# Substitutions in a helical minibinder against a Streptomyces WXG100 protein

The target is a Streptomyces protein of the WXG100 family of type VII secretion substrates, or possibly one domain of it. Its site is an elongated, mostly helical surface of nonpolar side chains interspersed with polar and charged ones.

Target sequence: MGGHDDEKLVDSPLYADLARLRQSVAGQQDHIAATLDRAASDMGGGGVWEGPVAKTFASEVEGRKGEVHRLAQEIVDAVDAVLSRTPEQVPLSQAQLYRRAV

Starting binder, 75 residues: DRDRDRDRDDRDRDDRERERQRRELRGIREKQEKLQAELDKLIELFGKVTPDEELVEQLKKLKEATREKFRPVFQ

Folding the sequences together gives this model.
């Protein structure tokens, strides 16, 4: 259990957490976009929502939907950059240090 | 001191890499916080105008689902 065990490689928990994070952000972005599109369509349909309030709402929704998309893409790109420098396997001692540091 | 020069160089390299990683993860955390703020605004907007409580709850669940995956990395 001493220092010889830290030469044994295990799956990196940081790599695994980042990969799951990447997959979640990418998948949730699609679900968020679909949900917002459905909401905007439901509210705009039939002409029930008209006038300056509806136009301001639609404009703000589109703007924030665009920001959600941009931020999600930036997160995925940043996570990919870290993953490219993160080993998939690390010594056991290093894996244990990661869990304590966070 | 003689054999420790090599160990010190390795430790210095490890410290620089750890600091780079910490800086990169902090940047990702900041982007996530901005993303969460945008989702909060969308939830607020739809909460004011829609009787569709399922829609608002779905947005809240999507927001929390995204946050949950960040927690292991930043907690």
């Amino acid at each position: 259990m001493g220092g010889h065990d830290d030469e044994k490689l295990v799956d990196s928990p940081l790599y695994a957490d980042l990969a799951r994070l990447r997959q979640s952000v990418a998948g949730q972005q699609d679900h968020i976009a679909a949900t917002l599109d459905r909401a905007a369509s439901d509210m705009g349909g039939g002409g029930v929502w008209e006038g300056p309030v509806a136009k301001t709402f639609a404009s703000e929704v589109e703007g924030r939907k665009g920001e959600v998309h941009r931020l999600a893409q930036e997160i995925v790109d940043a996570v990919d950059a870290v993953l490219s420098r993160t080993p998939e396997q690390v010594p056991l001692s290093q894996a244990q240090l990661y869990r304590r540091a966070v | 001191d003689r054999d420790r020069d090599r160990d010190r160089d390795d430790r210095d390299r490890d410290d620089r890499e750890r600091e780079r990683q910490r800086r990169e993860l902090r940047g990702i955390r900041e982007k996530q916080e901005k993303l969460q703020a945008e989702l909060d605004k969308l939830i607020e907007l739809f909460g004011k105008v829609t009787p569709d409580e399922e829609l608002v709850e779905q947005l809240k669940k999507l927001k929390e689902a995204t946050r949950e995956k960040f927690r292991p990395v930043f907690q």

The binder lays two helices along this site. Each mutant is built on the current lead, initially the starting binder, and compared with it. All structures and binding effects are computed, and none has been tested experimentally.

## E38L + T50Y

E38L + T50Y is likely a setback for binding. In the first helix, leucine 38 packs against target E67 and V68 but cannot keep the glutamate's salt bridge to target R64. Loop residue 50 goes from grazing target M43 to packing on M43, W49 and F57, which apparently does not compensate. The starting binder stays.

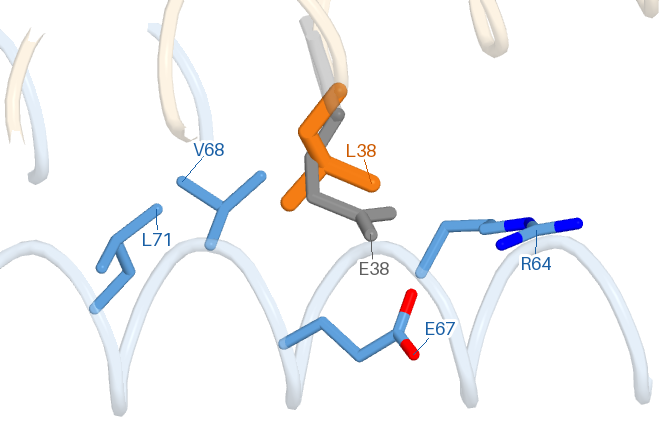
E38L near target R64, E67 and V68, with the old side chain gray, the new one orange and target residues blue. Dashes in these pictures mark polar contacts in a single prediction; some don't hold up in repeat predictions, and the text doesn't count them.

## R20E + V73L

The model suggests that R20E + V73L leaves affinity about where it was. Reversing the first-helix charge removes an unfavorable approach to target R85 but creates no steady contact. Loop residue 73 rests on target D17 and L18 as before. Neither substitution is kept.

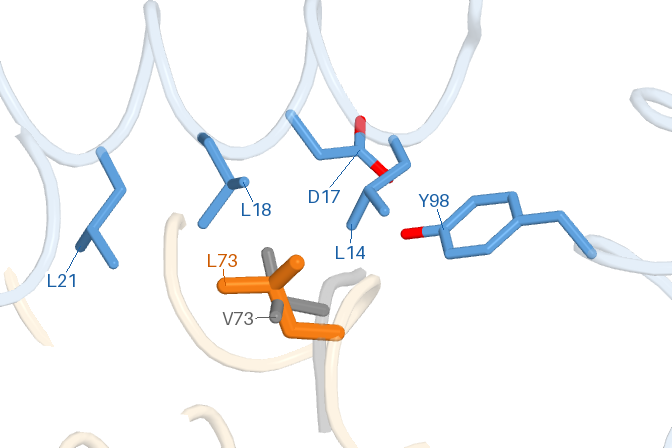
V73L near target D17 and L18.

## I28F + F46V

The predicted takeaway for I28F + F46V is that binding deteriorates sharply, with no reliable pose to inspect. In the lead's first helix, I28 sits on target A78 and V79, while F46 spans target L36, A39, M43, F57 and V61. Phenylalanine may crowd the first patch, and valine may underfill the second.

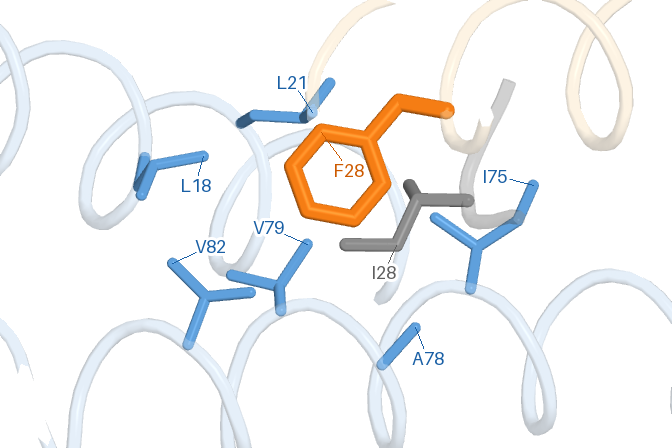
I28F near target I75, A78 and V79.

## I28W + L42F

The complex bearing I28W + L42F is likely looser than with the current lead. Tryptophan leaves target A78 and reaches L21, I75 and V79. In the same helix, phenylalanine 42 adds target A39, V61 and K65 to the leucine's L36 and R64. However, binder F46 loses target L36 and V61, suggesting that the added bulk displaces existing packing.

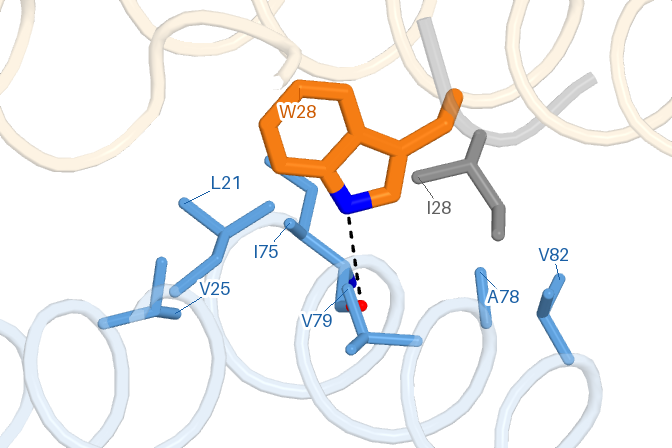
I28W near target L21, I75 and V79.

## L42Y + L45K

L42Y + L45K raises a flag for a possible large affinity loss, and the model cannot place this mutant with confidence. The original leucines cover target L36 and R64 from position 42, and F57 and E60 from position 45. A hydroxyl and a charge may be costly to bury here, even with E60 nearby.

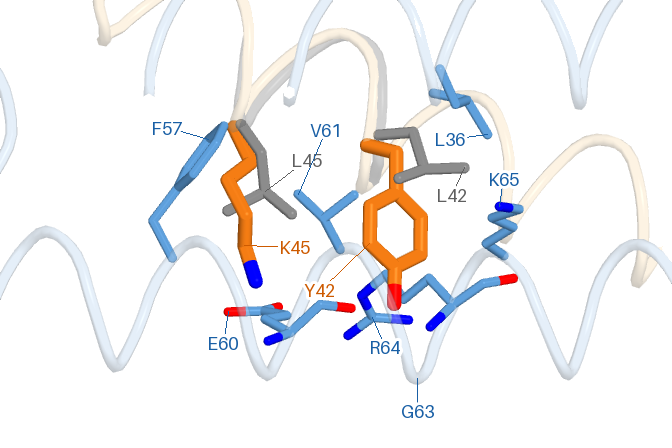
L42Y + L45K laid onto the earlier design's pose, near target L36, F57, E60 and R64.

## R20S + I28T

R20S + I28T is likely a major setback for binding. Serine only brushes target R85, easing the like-charge approach. Threonine touches target I75 but gives up A78 and V79. Since the earlier change at binder position 20 appeared tolerated, the smaller, more polar residue 28 is the likelier cause.

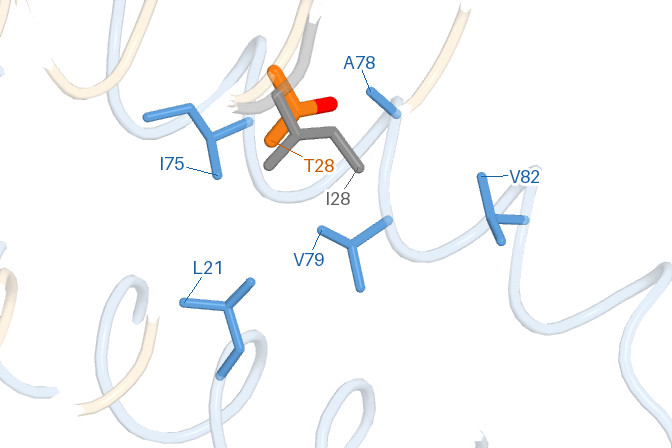
I28T near target I75, A78 and V79.

## L42R + V49L + T66V

The model suggests that L42R + V49L + T66V leaves affinity far lower than before, and it finds no dependable pose. Arginine replaces a leucine that packs against target L36 and R64, so charge repulsion is plausible. Leucine might also crowd the spot V49 occupies against target M43, W49 and F57. T66, in the second helix, has only glancing contacts to lose.

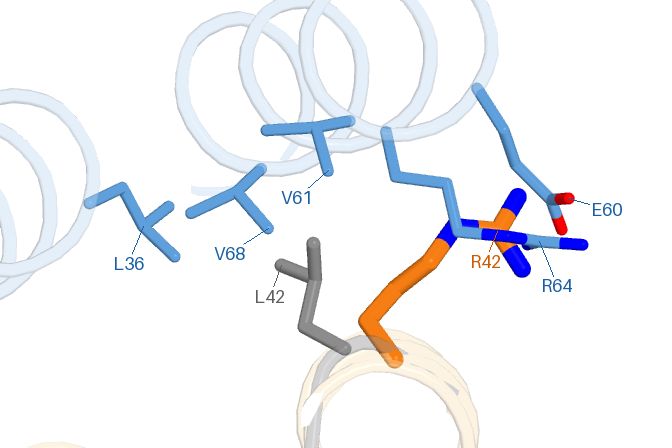
L42R laid onto the earlier design's pose, near target L36 and R64.

## L55A + K69N

For L55A + K69N, the takeaway is that predicted binding improves. In the second helix, asparagine 69 keeps the lysine's packing on target L21 and S24, and its amide adds a hydrogen bond to S24. Alanine 55 retains target A39 and gains R38, which now forms salt bridges with binder D52 and E54. The smaller side chain may let that arginine approach, although neither substitution is tested alone. This mutant becomes the current lead.

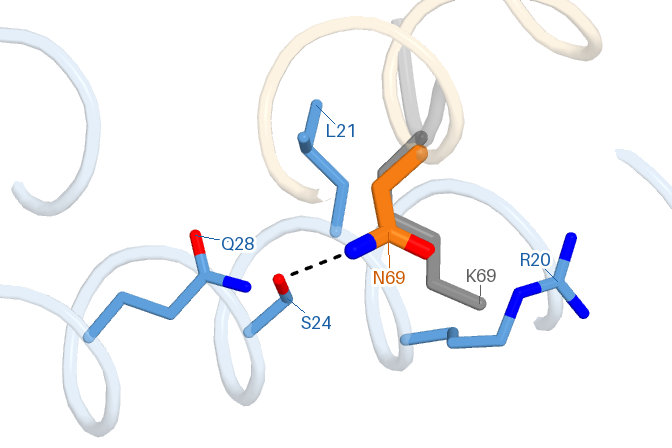
K69N near target L21 and S24.

## K31M + F70M

With K31M + F70M, the complex is likely looser than with the current lead. First-helix methionine 31 keeps target E74 and I75 but lacks lysine's positive charge beside the glutamate. Just past the second helix, methionine 70 retains target L21 and loses V25 and I75, perhaps because it covers less than the aromatic ring. The lead is unchanged.

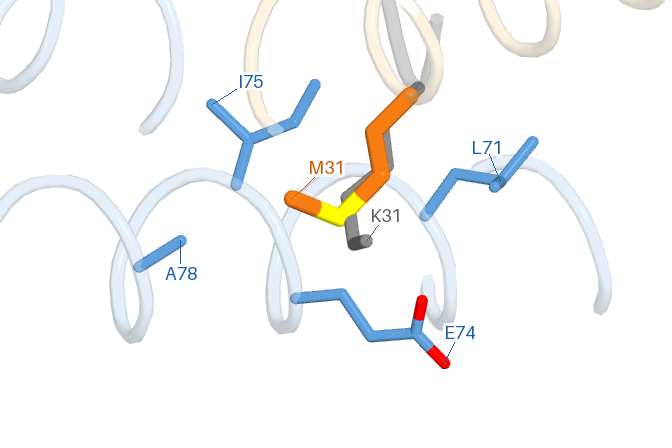
K31M near target E74 and I75.

## L62F + A65S + V73K

L62F + A65S + V73K is flagged as a possible affinity gain. In the second helix, residue 62 trades target H31 for V25 and Q28 while keeping I32, a largely nonpolar surface suited to a ring. Serine hydrogen-bonds to target Q28, which alanine only skimmed, and lysine 73 shifts from target D17 and L18 to V102. Binder Q58 also gains a hydrogen bond to target H31. All three substitutions enter the current lead, with their separate contributions unresolved.

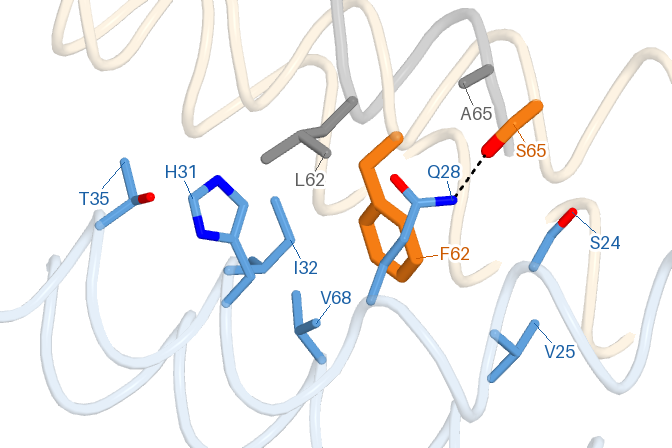
L62F + A65S near target V25, Q28, H31 and I32.

## L25I + E38L + F62L

L25I + E38L + F62L is likely a severe setback for binding. First-helix isoleucine 25 keeps target L14 but loses L18, leucine 38 again forfeits the salt bridge to target R64, and leucine 62 loses target V25. Binder K34, L35 and K41 also shed packing, so the loss may have several sources.

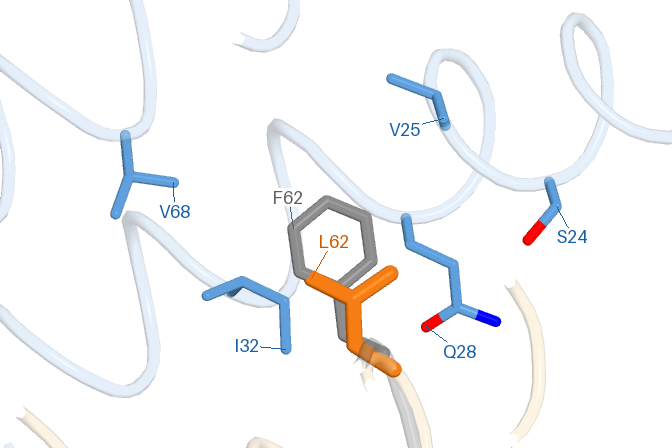
F62L near target V25, Q28 and I32.

## D1S + D52F

Modeling puts the affinity of D1S + D52F below that of the current lead. Residue 1 has no steady contact in either form. Between the helices, phenylalanine 52 replaces a like-charge approach to target D42 with packing on A39 and M43. That looks favorable, but binder T50 loses target F57 and binder T66 loses target S24 and V25, possibly reflecting a shifted fit.

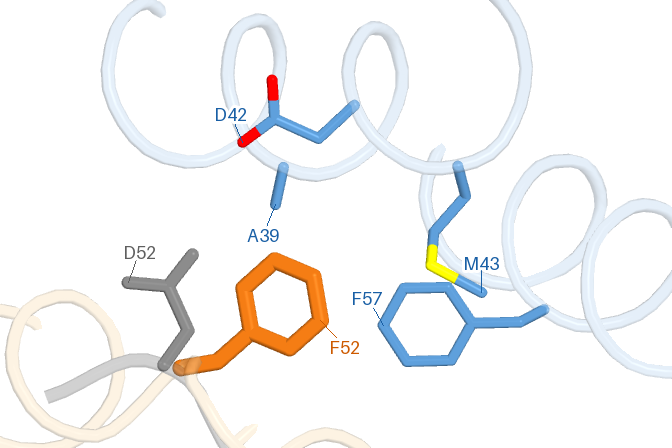
D52F near target A39, D42 and M43.

## Q32I + K34R

The takeaway for Q32I + K34R is that predicted binding holds steady. In the first helix, isoleucine packs on target L21 and I75, which glutamine scarcely reached, and arginine rests on target L71 as lysine did. Binder T66 loses target S24 and V25, perhaps offsetting the gain. The current lead stays.

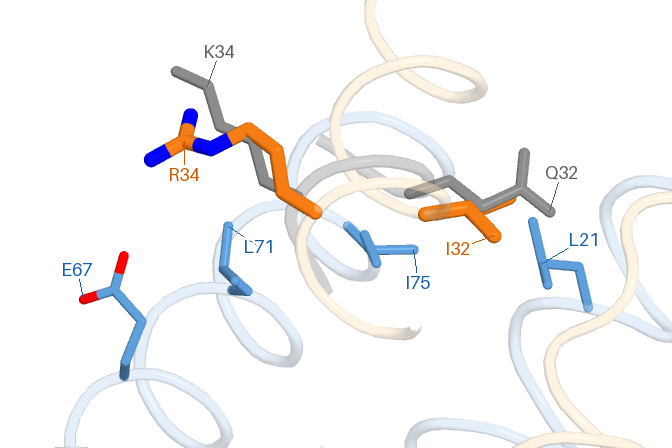
Q32I + K34R near target L21, L71 and I75.

## K41D + F62M + Q75Y

The K41D + F62M + Q75Y complex is likely looser than the one the current lead forms. First-helix aspartate 41 turns a like-charge pairing with target R64 into a salt bridge. However, methionine 62 loses target V25 while adding a backbone hydrogen bond to Q28, and the terminal tyrosine loses the glutamine's contact with target A101. Binder N69 also drops its hydrogen bond to target S24. Together these losses may outweigh the new bonds.

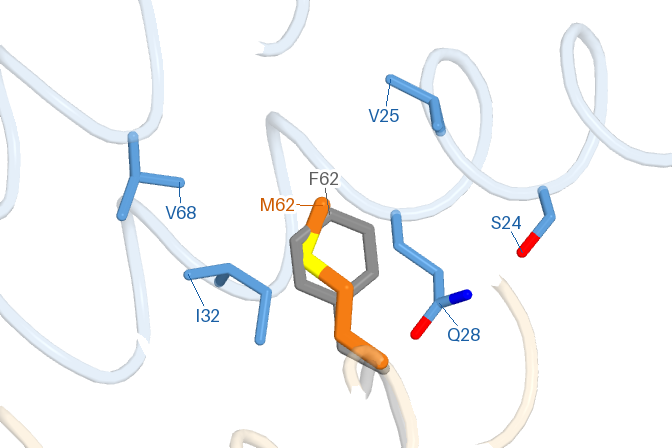
F62M near target V25, Q28 and I32.

## L59M + T66L

The flag on L59M + T66L is a possible affinity loss. Second-helix residue 59 moves from target L36 to I32. Threonine 66 packs on target S24 and V25, whereas leucine merely grazes L21 and V25. The hydrogen bond from binder S65 to target Q28 disappears, suggesting that the longer side chains unsettle this helix.

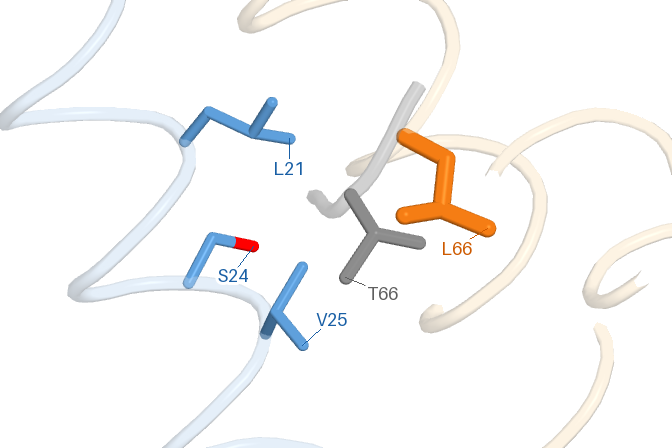
T66L near target L21, S24 and V25.

## L25M + I28E + D52S

L25M + I28E + D52S is likely a large setback for binding, and no credible pose emerges. Glutamate would put a charge where isoleucine meets nonpolar target A78 and V79, a plausible cause. Methionine could also alter packing on target L14 and L18, while serine removes the negative charge near target D42.

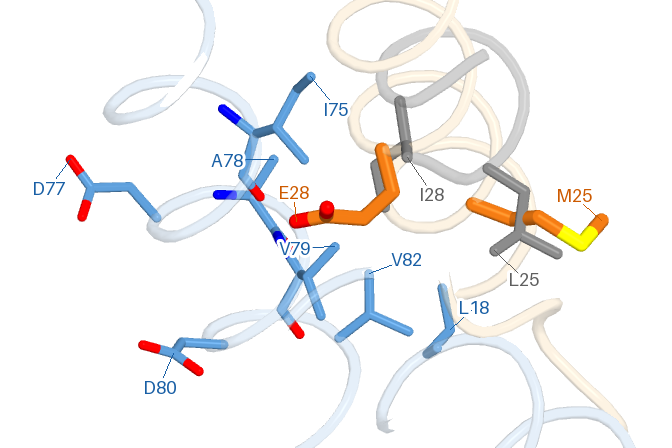
I28E + L25M laid onto the earlier design's pose, near target L18, A78 and V79.

## R20Y + K41G + K73V

The model suggests that R20Y + K41G + K73V leaves affinity essentially unchanged. Tyrosine and glycine remove like-charge approaches to target R85 and R64, respectively, but hardly contact them. Valine 73 returns from target V102 to D17 and L18, suggesting that the lysine is not essential. The mutant is not adopted.

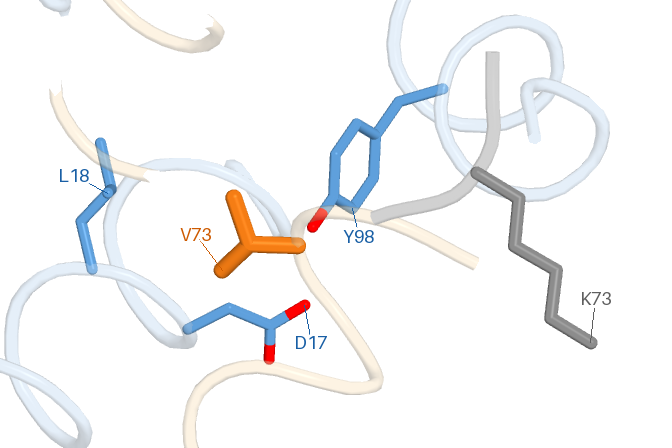
K73V near target D17, L18 and Y98, with the old binder laid onto the new pose.

## The final design

The best design carries L55A + L62F + A65S + K69N + V73K. It is predicted to bind much better than the starting binder, with a confidently modeled interface.

Final sequence: DRDRDRDRDDRDRDDRERERQRRELRGIREKQEKLQAELDKLIELFGKVTPDEEAVEQLKKFKESTRENFRPKFQ

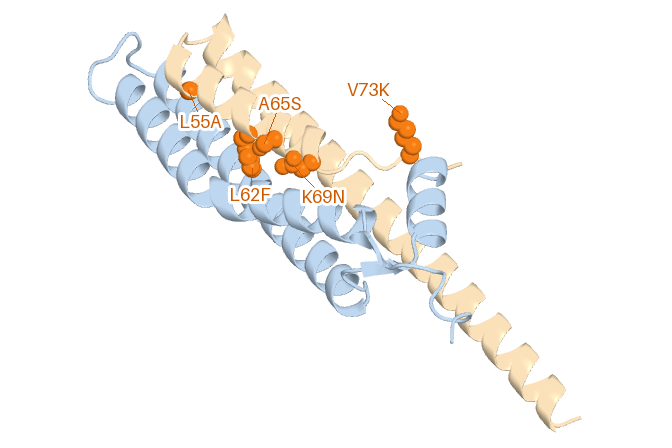
The final complex, with the target pale blue, the binder pale orange and side chains that differ from the start as orange spheres.

## What the predictions favor

Because every mutant combines substitutions, these preferences are inferences. Along the binder's first helix, the predictions favor a nonpolar stripe: L25 on target L14 and L18, I28 on A78 and V79, L42 on L36, and L45, F46 and V49 around F57. Medium-sized aliphatic residues suit binder positions 28 and 42, where every mutant with a bulkier, polar or charged replacement is predicted to bind less well. Binder E38 is best kept for its salt bridge to target R64.

On and just past the second helix, the predictions favor a small residue at 55, phenylalanine at 62 and 70, and compact polar side chains: S65 bonding to target Q28, T66 against S24 and V25, and N69 bonding to S24. Binder positions 20 and 73 appear permissive. Removing a like-charge pair or enlarging a side chain brings no dependable predicted gain, and is best avoided where it costs established packing or hydrogen bonds.